Interviewer: How does a binder grip a helical surface where greasy side chains lie among acidic ones, which are costly to bury without a polar partner? That is the problem posed by this STAS/SEC14 domain-containing protein from Methylomonas.

The target sequence is: MGYGLKWERIGVVKKFTEKVNDTEFMAATEDVQNNPNFGSILFVINDFSEVNDFEVTPPIIKAYFASVADAYRVNDKVKIAFITQDRELEAQINTFVHSSPLPYRSRVFKSVSEARNWCKGPKFKSP

The starting nanobody is: QVQLVESGGGLVQPGRSLRLSCAASGYTISNYWTAWYRQAPGKQRELVASIMRGGSIVYADSVKGRFTISRDNGKNTVYLQMNSLKPEDTAVYYCNVGGSKYWGQGTQVTVSS

Folding the sequences together gives this model.
């Protein structure tokens, strides 16, 4: 697999490197959503910061956001973050975020640190 | 052991219909998203349709309105109903479960006059 999972106390980071395609992205999605801990986490971070060949197709990105909406039956508190410094990838992801069923539950950031701060909420949550 | 068996392909004239089946064993398909992909000679494999574990469905624009994905959880099987077939639908069709990197042999669909 071209990805790694880092489970934390209140979240999970999916880290992709070099190349990511449709099946790898959906496999990572299934690994997280089928995990027994999924119901108790506050964030999922999709870290694309080391990806130089993003091959996930628009229909799969749309399917991913549909899967997130379905997963809210299990966890209605989780926030989804995407990490990239690539402006074209950011714009592509934002198009799908804004048209998704739950647009304010997902957001693009340039760093994992920014994403963690957003997912935790500075007023109400702590690590 | 997880096994997927695609069937239902064939040679048909444009405008006709085919129904593909993907029978699964070794897991329960309702716990995973499943998808149909196709690959024409010299082309990259492309998504045709997918059904999420929660039941939501996504189609590629090129097949929307003509193809229907469905599943029968009692038979642990996913279907692709292909109506109004066109020559550009000619491809090997593959079933995929959970984003697995393992693919079956697929089933050939050829649309030709």
């Amino acid at each position: 697999m071209g990805y790694g999972l880092k489970w934390e106390r209140i979240g999970v980071v999916k880290k992709f490197t070099e190349k990511v395609n449709d099946t790898e992205f959906m496999a990572a999605t299934e690994d997280v959503q089928n995990n027994p801990n999924f119901g108790s986490i506050l964030f999922v971070i999709n870290d694309f910061s080391e990806v130089n060949d993003f091959e996930v197709t628009p229909p799969i990105i749309k399917a991913y956001f549909a899967s997130v909406a379905d997963a809210y039956r299990v966890n209605d508190k989780v926030k989804i973050a995407f990490i990239t410094q690539d402006r074209e990838l950011e714009a592509q992801i934002n198009t799908f975020v804004h048209s998704s069923p739950l647009p304010y539950r997902s957001r693009v950031f340039k760093s994992v640190s920014e994403a963690r701060n957003w997912c935790k909420g500075p007023k109400f949550k702590s690590p | 052991q997880v096994q997927l068996v695609e069937s239902g392909g064939g040679l048909v004239q444009p405008g006709r219909s085919l129904r593909l089946s993907c029978a699964a064993s070794g897991y329960t398909i309702s716990n995973y998203w499943t998808a149909w992909y196709r690959q024409a000679p010299g082309k990259q494999r492309e998504l045709v349709a997918s059904i999420m574990r929660g039941g939501s469905i996504v189609y590629a624009d090129s097949v929307k309105g003509r193809f229907t994905i469905s599943r029968d959880n009692g038979k642990n099987t996913v279907y692709l109903q292909m109506n109004s077939l066109k020559p550009e639908d000619t491809a090997v069709y593959y079933c995929n479960v959970g984003g697995s990197k393992y693919w079956g042999q697929g089933t050939q669909v050829t649309v030709s006059s």

Designer: The structures and binding outcomes discussed here are computed predictions, not measurements. Numbering runs sequentially along each chain, with no antibody scheme.

Initially, the nanobody's CDR1 loop lays Trp33 against target Met26, Glu30 and Ile60. In CDR2, Met52 and Val58 cover target Ala63, Arg53 hydrogen-bonds to target Asn34 and the Gln33 backbone, and Ser56 bonds to target Asp70. Framework residues Leu47 and Trp103 add packing.

Interviewer: That is our baseline until something beats it. What about lysine in place of Gly55 and arginine in place of Ser56? Both CDR2 residues meet target Asp70, the glycine faintly and the serine through its hydrogen bond.

Designer: Predicted affinity falls sharply, and no reliable binding arrangement emerges. Positive charges look attractive beside an aspartate, but these long side chains may not fit where small ones sit.

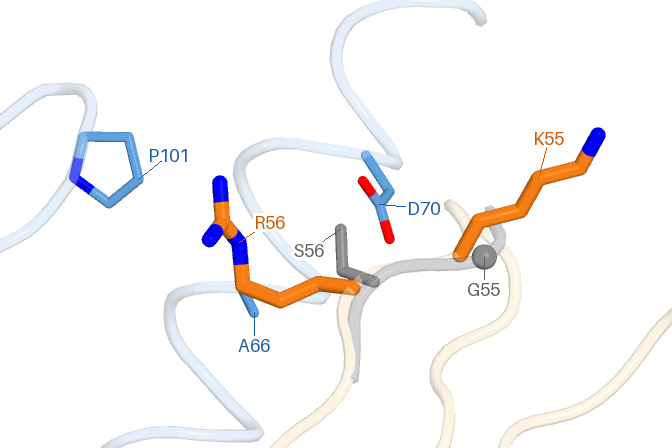
Binder Lys55 and Arg56 overlaid on the baseline pose near target Ala66, Asp70 and Pro101, with old side chains gray, new ones orange and target residues blue. Dashes in these pictures mark polar contacts in a single prediction; the text counts only contacts that most of the models share.

Interviewer: Take asparagine in place of Tyr32, phenylalanine in place of Trp33 and tryptophan in place of Gly99. Besides its packing, Trp33 bonds through its backbone to target Glu30. Tyr32 grazes target Glu30 and Asn34, while Gly99 in CDR3 grazes target Thr23, Met26 and Ala27.

Designer: This candidate scores below the baseline, and its placement is uncertain. Lost CDR1 packing or added CDR3 bulk could be responsible.

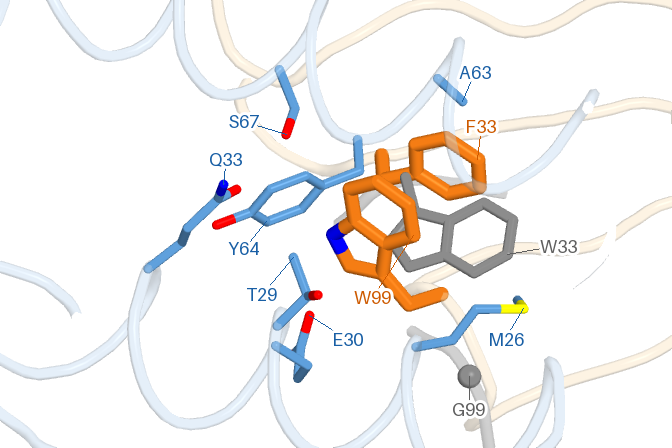
Binder Phe33 and Trp99, with target residues including Met26, Glu30 and Tyr64.

Interviewer: And leucine in place of both Gly98 and Gly99? These CDR3 glycines lightly touch the target around Met26 and Ala27.

Designer: It is a much poorer predicted binder, with no dependable pose. Leucine could suit a methionine neighbor, but the loop may need glycine's small size or backbone freedom.

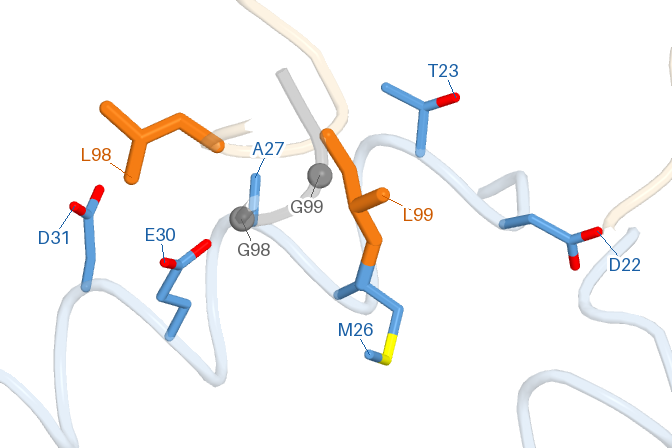
Binder Leu98 and Leu99 near target Thr23, Met26, Ala27 and Glu30.

Interviewer: What does tyrosine in place of Ser56 do alone, given the serine's bond to target Asp70?

Designer: It underperforms in silico and cannot be placed with confidence. Tyrosine keeps a hydroxyl but carries it much farther from the backbone, probably too far to preserve that bond.

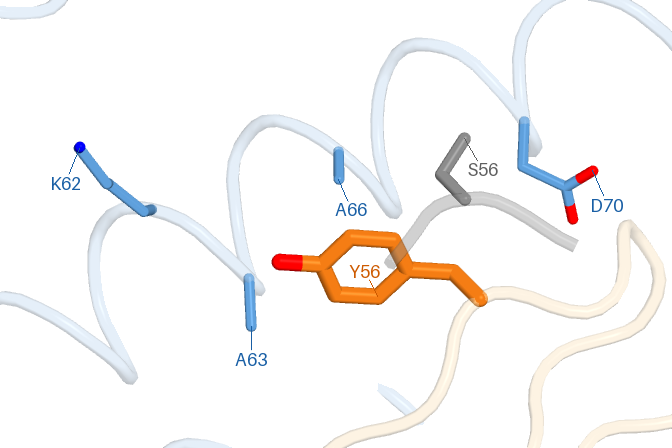
Tyrosine in place of binder Ser56, with target Lys62, Ala63, Ala66 and Asp70.

Interviewer: Consider serine in place of Asn31, alanine in place of Ser56 and glutamate in place of Gly98. Ser56 has its hydrogen bond, while Asn31 in CDR1 and Gly98 both skim target Glu30.

Designer: The combination is predicted to weaken binding greatly, leaving no clear interface. Alanine lacks the bonding hydroxyl, and glutamate may repel target Glu30, though neither effect is isolated.

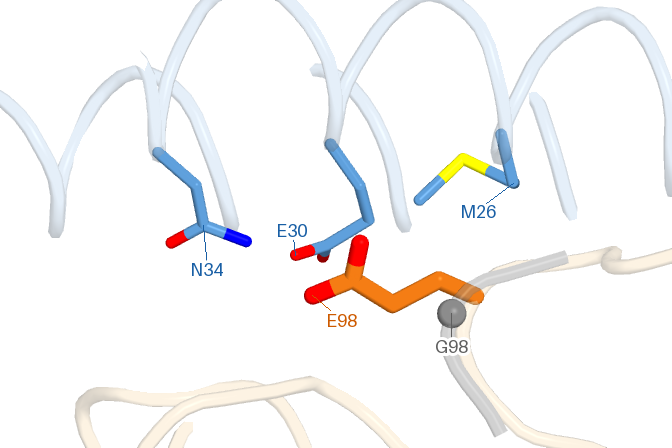
Binder Glu98 overlaid on the baseline pose beside target Met26, Glu30 and Asn34.

Interviewer: How about isoleucine in place of Tyr32, glutamine in place of Gly54 and valine in place of Gly55? The tyrosine brushes target Glu30 and Asn34, and both CDR2 glycines brush target Asp70.

Designer: That scores far below the baseline, without a trustworthy pose. Glycine allows turns that branched valine resists, so CDR2 strain is one possibility.

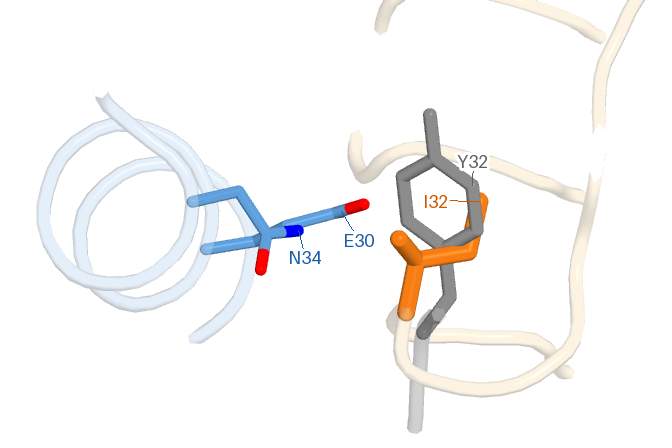
Isoleucine in place of binder Tyr32, near target Glu30 and Asn34.

Interviewer: Suppose we have asparagine in place of Trp33 and valine in place of Ser50. The tryptophan spans target Met26, Glu30 and Ile60, and the CDR2 serine just reaches target Ala63.

Designer: Predicted affinity rises, and both substitutions enter the baseline. Asn33 rests against target Glu30 and hydrogen-bonds to it, while Val50 still only grazes target Ala63. Elsewhere, binder Tyr32 gains packing with target Asn34, framework Tyr37 with target Ile60, and framework Gln44 bonds to target Glu55. A small amide suits a carboxylate and may let the nanobody settle closer, although this pair alone cannot assign the credit.

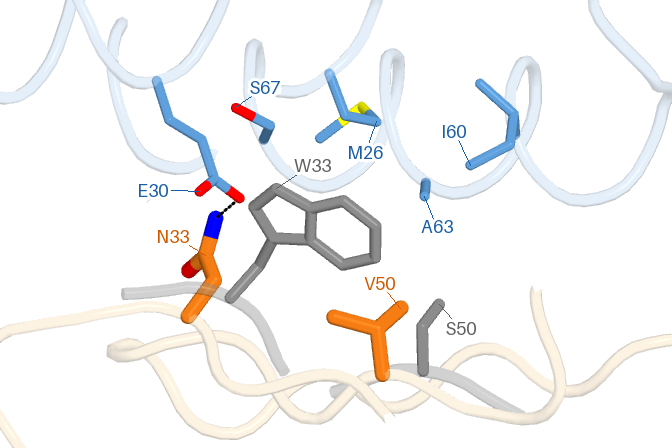
Binder Asn33 and Val50, with target Met26, Glu30, Ile60 and Ala63.

Interviewer: From there, what of phenylalanine in place of Tyr32, proline in place of Gly54 and phenylalanine in place of Ser56? Tyr32 lies against target Asn34, while Gly54 and Ser56 now skim target Asp70 and Ala66, respectively.

Designer: This is a poorer predicted binder. Phe32 keeps its contact and the other two pack more closely, but the nanobody shifts. It gains contacts, including a salt bridge from Arg53 to target Asp70, yet loses the Asn33 and Gln44 hydrogen bonds and Tyr37's packing with target Ile60. The gains apparently fail to repay those losses.

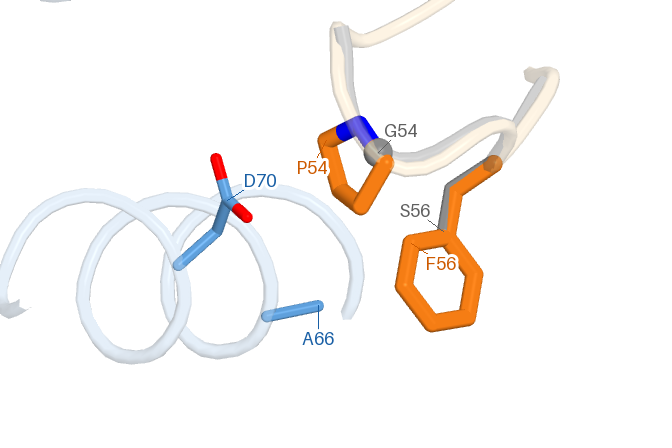
Binder Pro54 and Phe56 near target Ala66 and Asp70, with the old binder overlaid on the new pose.

Interviewer: And serine in place of Gly98, which now lies at the edge of target Glu30 and Asn34?

Designer: Predicted affinity falls. Ser98 makes only glancing contact with target Glu30, and binder Tyr37 loses its packing with target Ile60. Even a small side chain here may disturb how the framework sits.

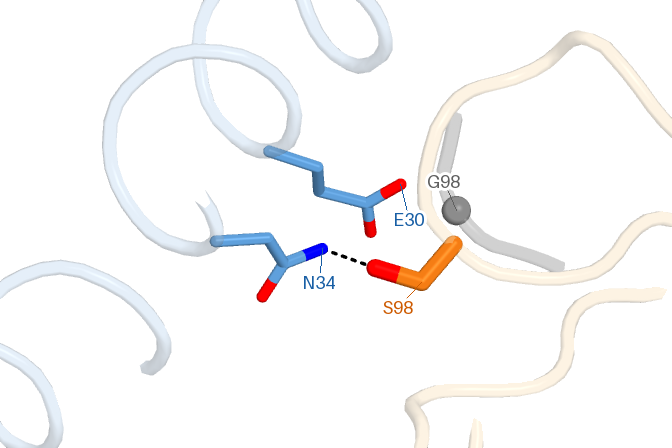
Serine in place of binder Gly98, beside target Glu30 and Asn34.

Interviewer: What happens with histidine in place of Gly54, which scarcely meets target Asp70?

Designer: It scores about level with the baseline, so glycine stays. His54 lies against target Asp70 and Arg73, and binder Met52 also reaches that aspartate. There seems to be room for a ring, but extra contact brings no evident benefit.

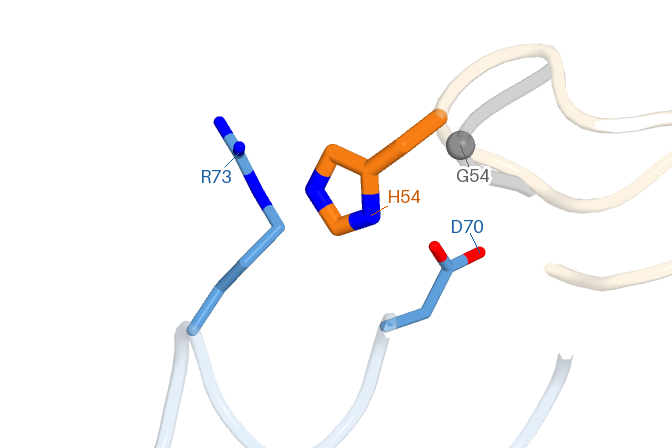
Histidine in place of binder Gly54, with target Asp70 and Arg73.

Interviewer: What about aspartate in place of Asn33, the hydrogen-bonding partner of target Glu30?

Designer: It underperforms severely in silico, and its position on the target is unresolved. The shape hardly changes, but a hydrogen-bond donor becomes a negative charge beside another one. Repulsion is the likely explanation.

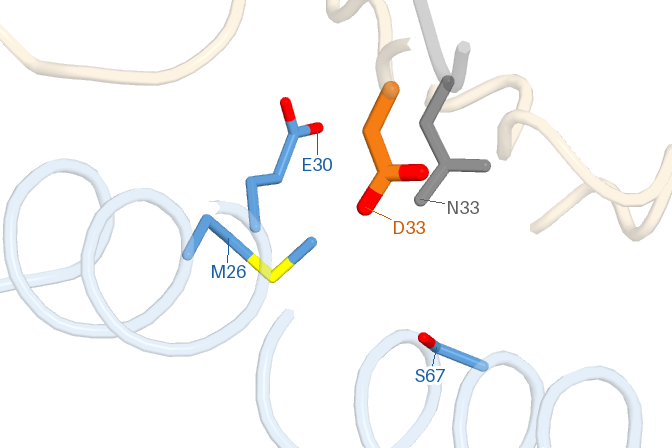
Aspartate in place of binder Asn33, near target Met26, Glu30 and Ser67.

Interviewer: Take glycine in place of Asn31, phenylalanine in place of Tyr32 and valine in place of Ser100. Asn31 has no consistent contact, Tyr32 leans on target Asn34, and Ser100 in CDR3 brushes target Thr23 and Ala27.

Designer: This candidate scores above the baseline, and all three substitutions carry forward. Phe32 still leans on target Asn34, suggesting that the hydroxyl is dispensable. Neither Gly31 nor Val100 touches the target consistently, so the contacts do not explain the gain.

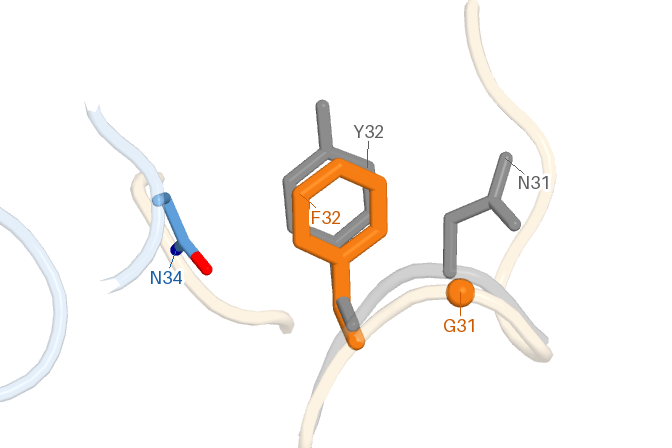
Binder Gly31 and Phe32, with target Asn34.

Interviewer: How about aspartate in place of Arg53, leucine in place of Gly98 and arginine in place of Gly99? Arg53 hydrogen-bonds to target Asn34, and both glycines graze target Glu30 and Asn34.

Designer: Predicted affinity falls steeply, with no credible arrangement to inspect. The aspartate may sacrifice that bond while bringing negative charge toward an acidic surface, and CDR3 may again be crowded.

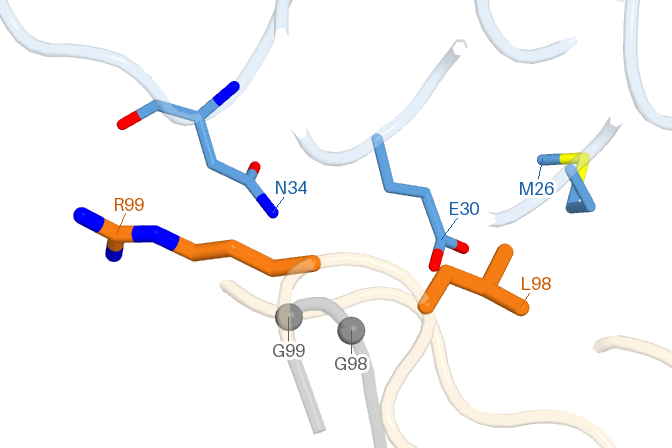
Binder Leu98 and Arg99 overlaid on the baseline pose near target Met26, Glu30 and Asn34.

Interviewer: Consider lysine in place of Asn33, histidine in place of Tyr59 and leucine in place of Asn96. Asn33 bonds to target Glu30, which Asn96 in CDR3 only brushes. Binder Tyr59 in CDR2 skims target Pro59.

Designer: Together they are predicted to weaken binding markedly, and the pose is uncertain. Lysine complements glutamate in charge but may be too long to reproduce asparagine's bond. Either accompanying substitution could also be responsible.

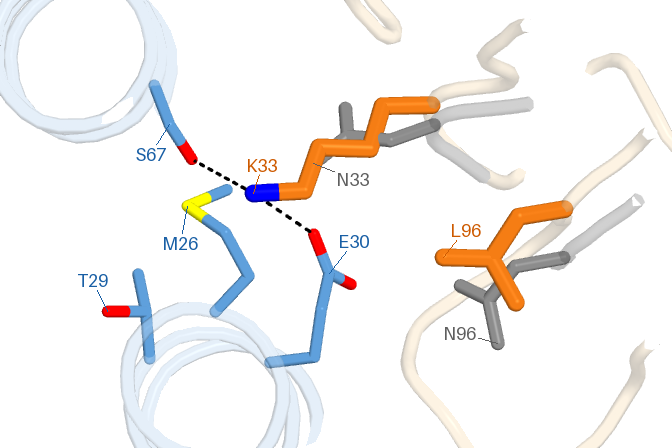
Binder Lys33 and Leu96, with target Met26, Thr29, Glu30 and Ser67.

Interviewer: And aspartate in place of Thr28, a CDR1 residue with no persistent target contact?

Designer: It scores far below the baseline and has no well-defined placement. Contacts offer no explanation. Altered loop shape or longer-range repulsion from the acidic site is conceivable.

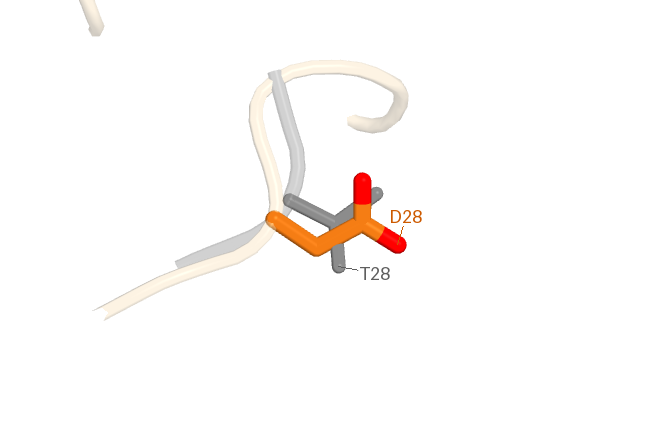
Aspartate in place of binder Thr28, overlaid on the baseline pose with no target residue close enough to draw.

Interviewer: What about serine in place of Val50, restoring the starting residue where valine lightly touches target Ala63?

Designer: It outperforms the baseline in silico and is kept. Ser50 touches target Ala63 just as lightly, but binder Val58 gains packing there, perhaps because the smaller serine leaves room. This suggests that the earlier paired gain comes from Asn33, with valine carried along.

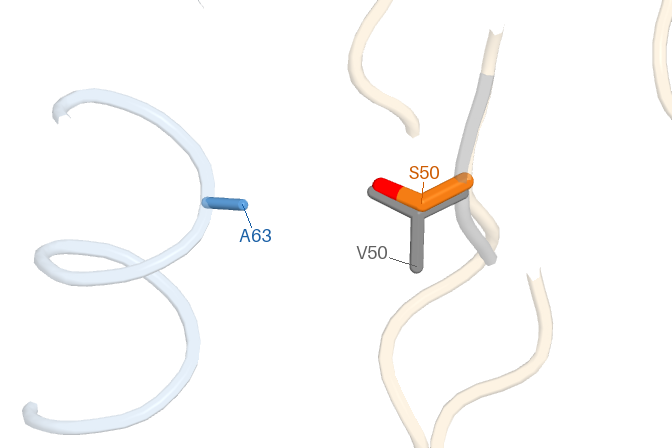
Serine in place of binder Val50, beside target Ala63.

Interviewer: Which design comes out best overall?

Designer: That one, a far better predicted binder than the start. It retains Gly31, Phe32, Asn33 and Val100 as its substitutions.

Its sequence is: QVQLVESGGGLVQPGRSLRLSCAASGYTISGFNTAWYRQAPGKQRELVASIMRGGSIVYADSVKGRFTISRDNGKNTVYLQMNSLKPEDTAVYYCNVGGVKYWGQGTQVTVSS

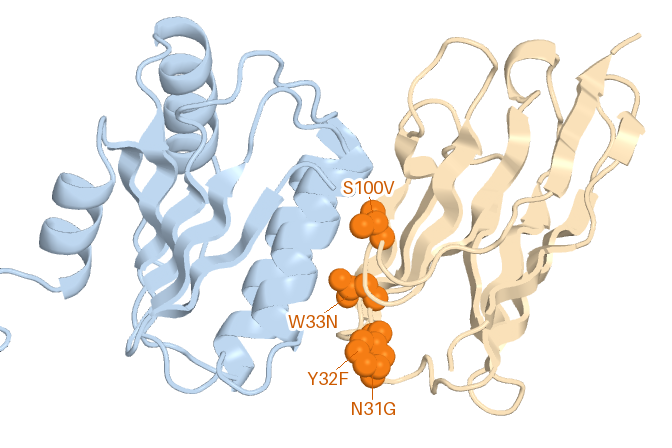
The whole final complex, with the target pale blue, the binder pale orange and side chains that differ from the start as orange spheres.

Interviewer: So what does this target want from a binder?

Designer: The predictions favor a compact, neutral hydrogen-bond donor at binder position 33, facing target Glu30. Beside it, an aromatic ring at 32 and a hydrogen bond from Arg53 hold target Asn34. The binder's hydrophobic Tyr37, Leu47, Met52 and Val58 cover the target patch around Pro59, Ile60 and Ala63, while Arg45 and Trp103 meet target Thr23, so the framework carries much of the interface. Modelled salt bridges join binder Lys101 to target Asp31 and binder Asp61 to target Lys62, though no substitution tests them.

The predictions also favor small binder residues: serine at 50 and 56, glycine at 98, and probably glycine at 55 and 99, which change only in combinations. They disfavor aspartate at 28 or 33, added bulk at those CDR3 glycines, and new contacts that come at the expense of the bond to target Glu30 or the packing against target Ile60.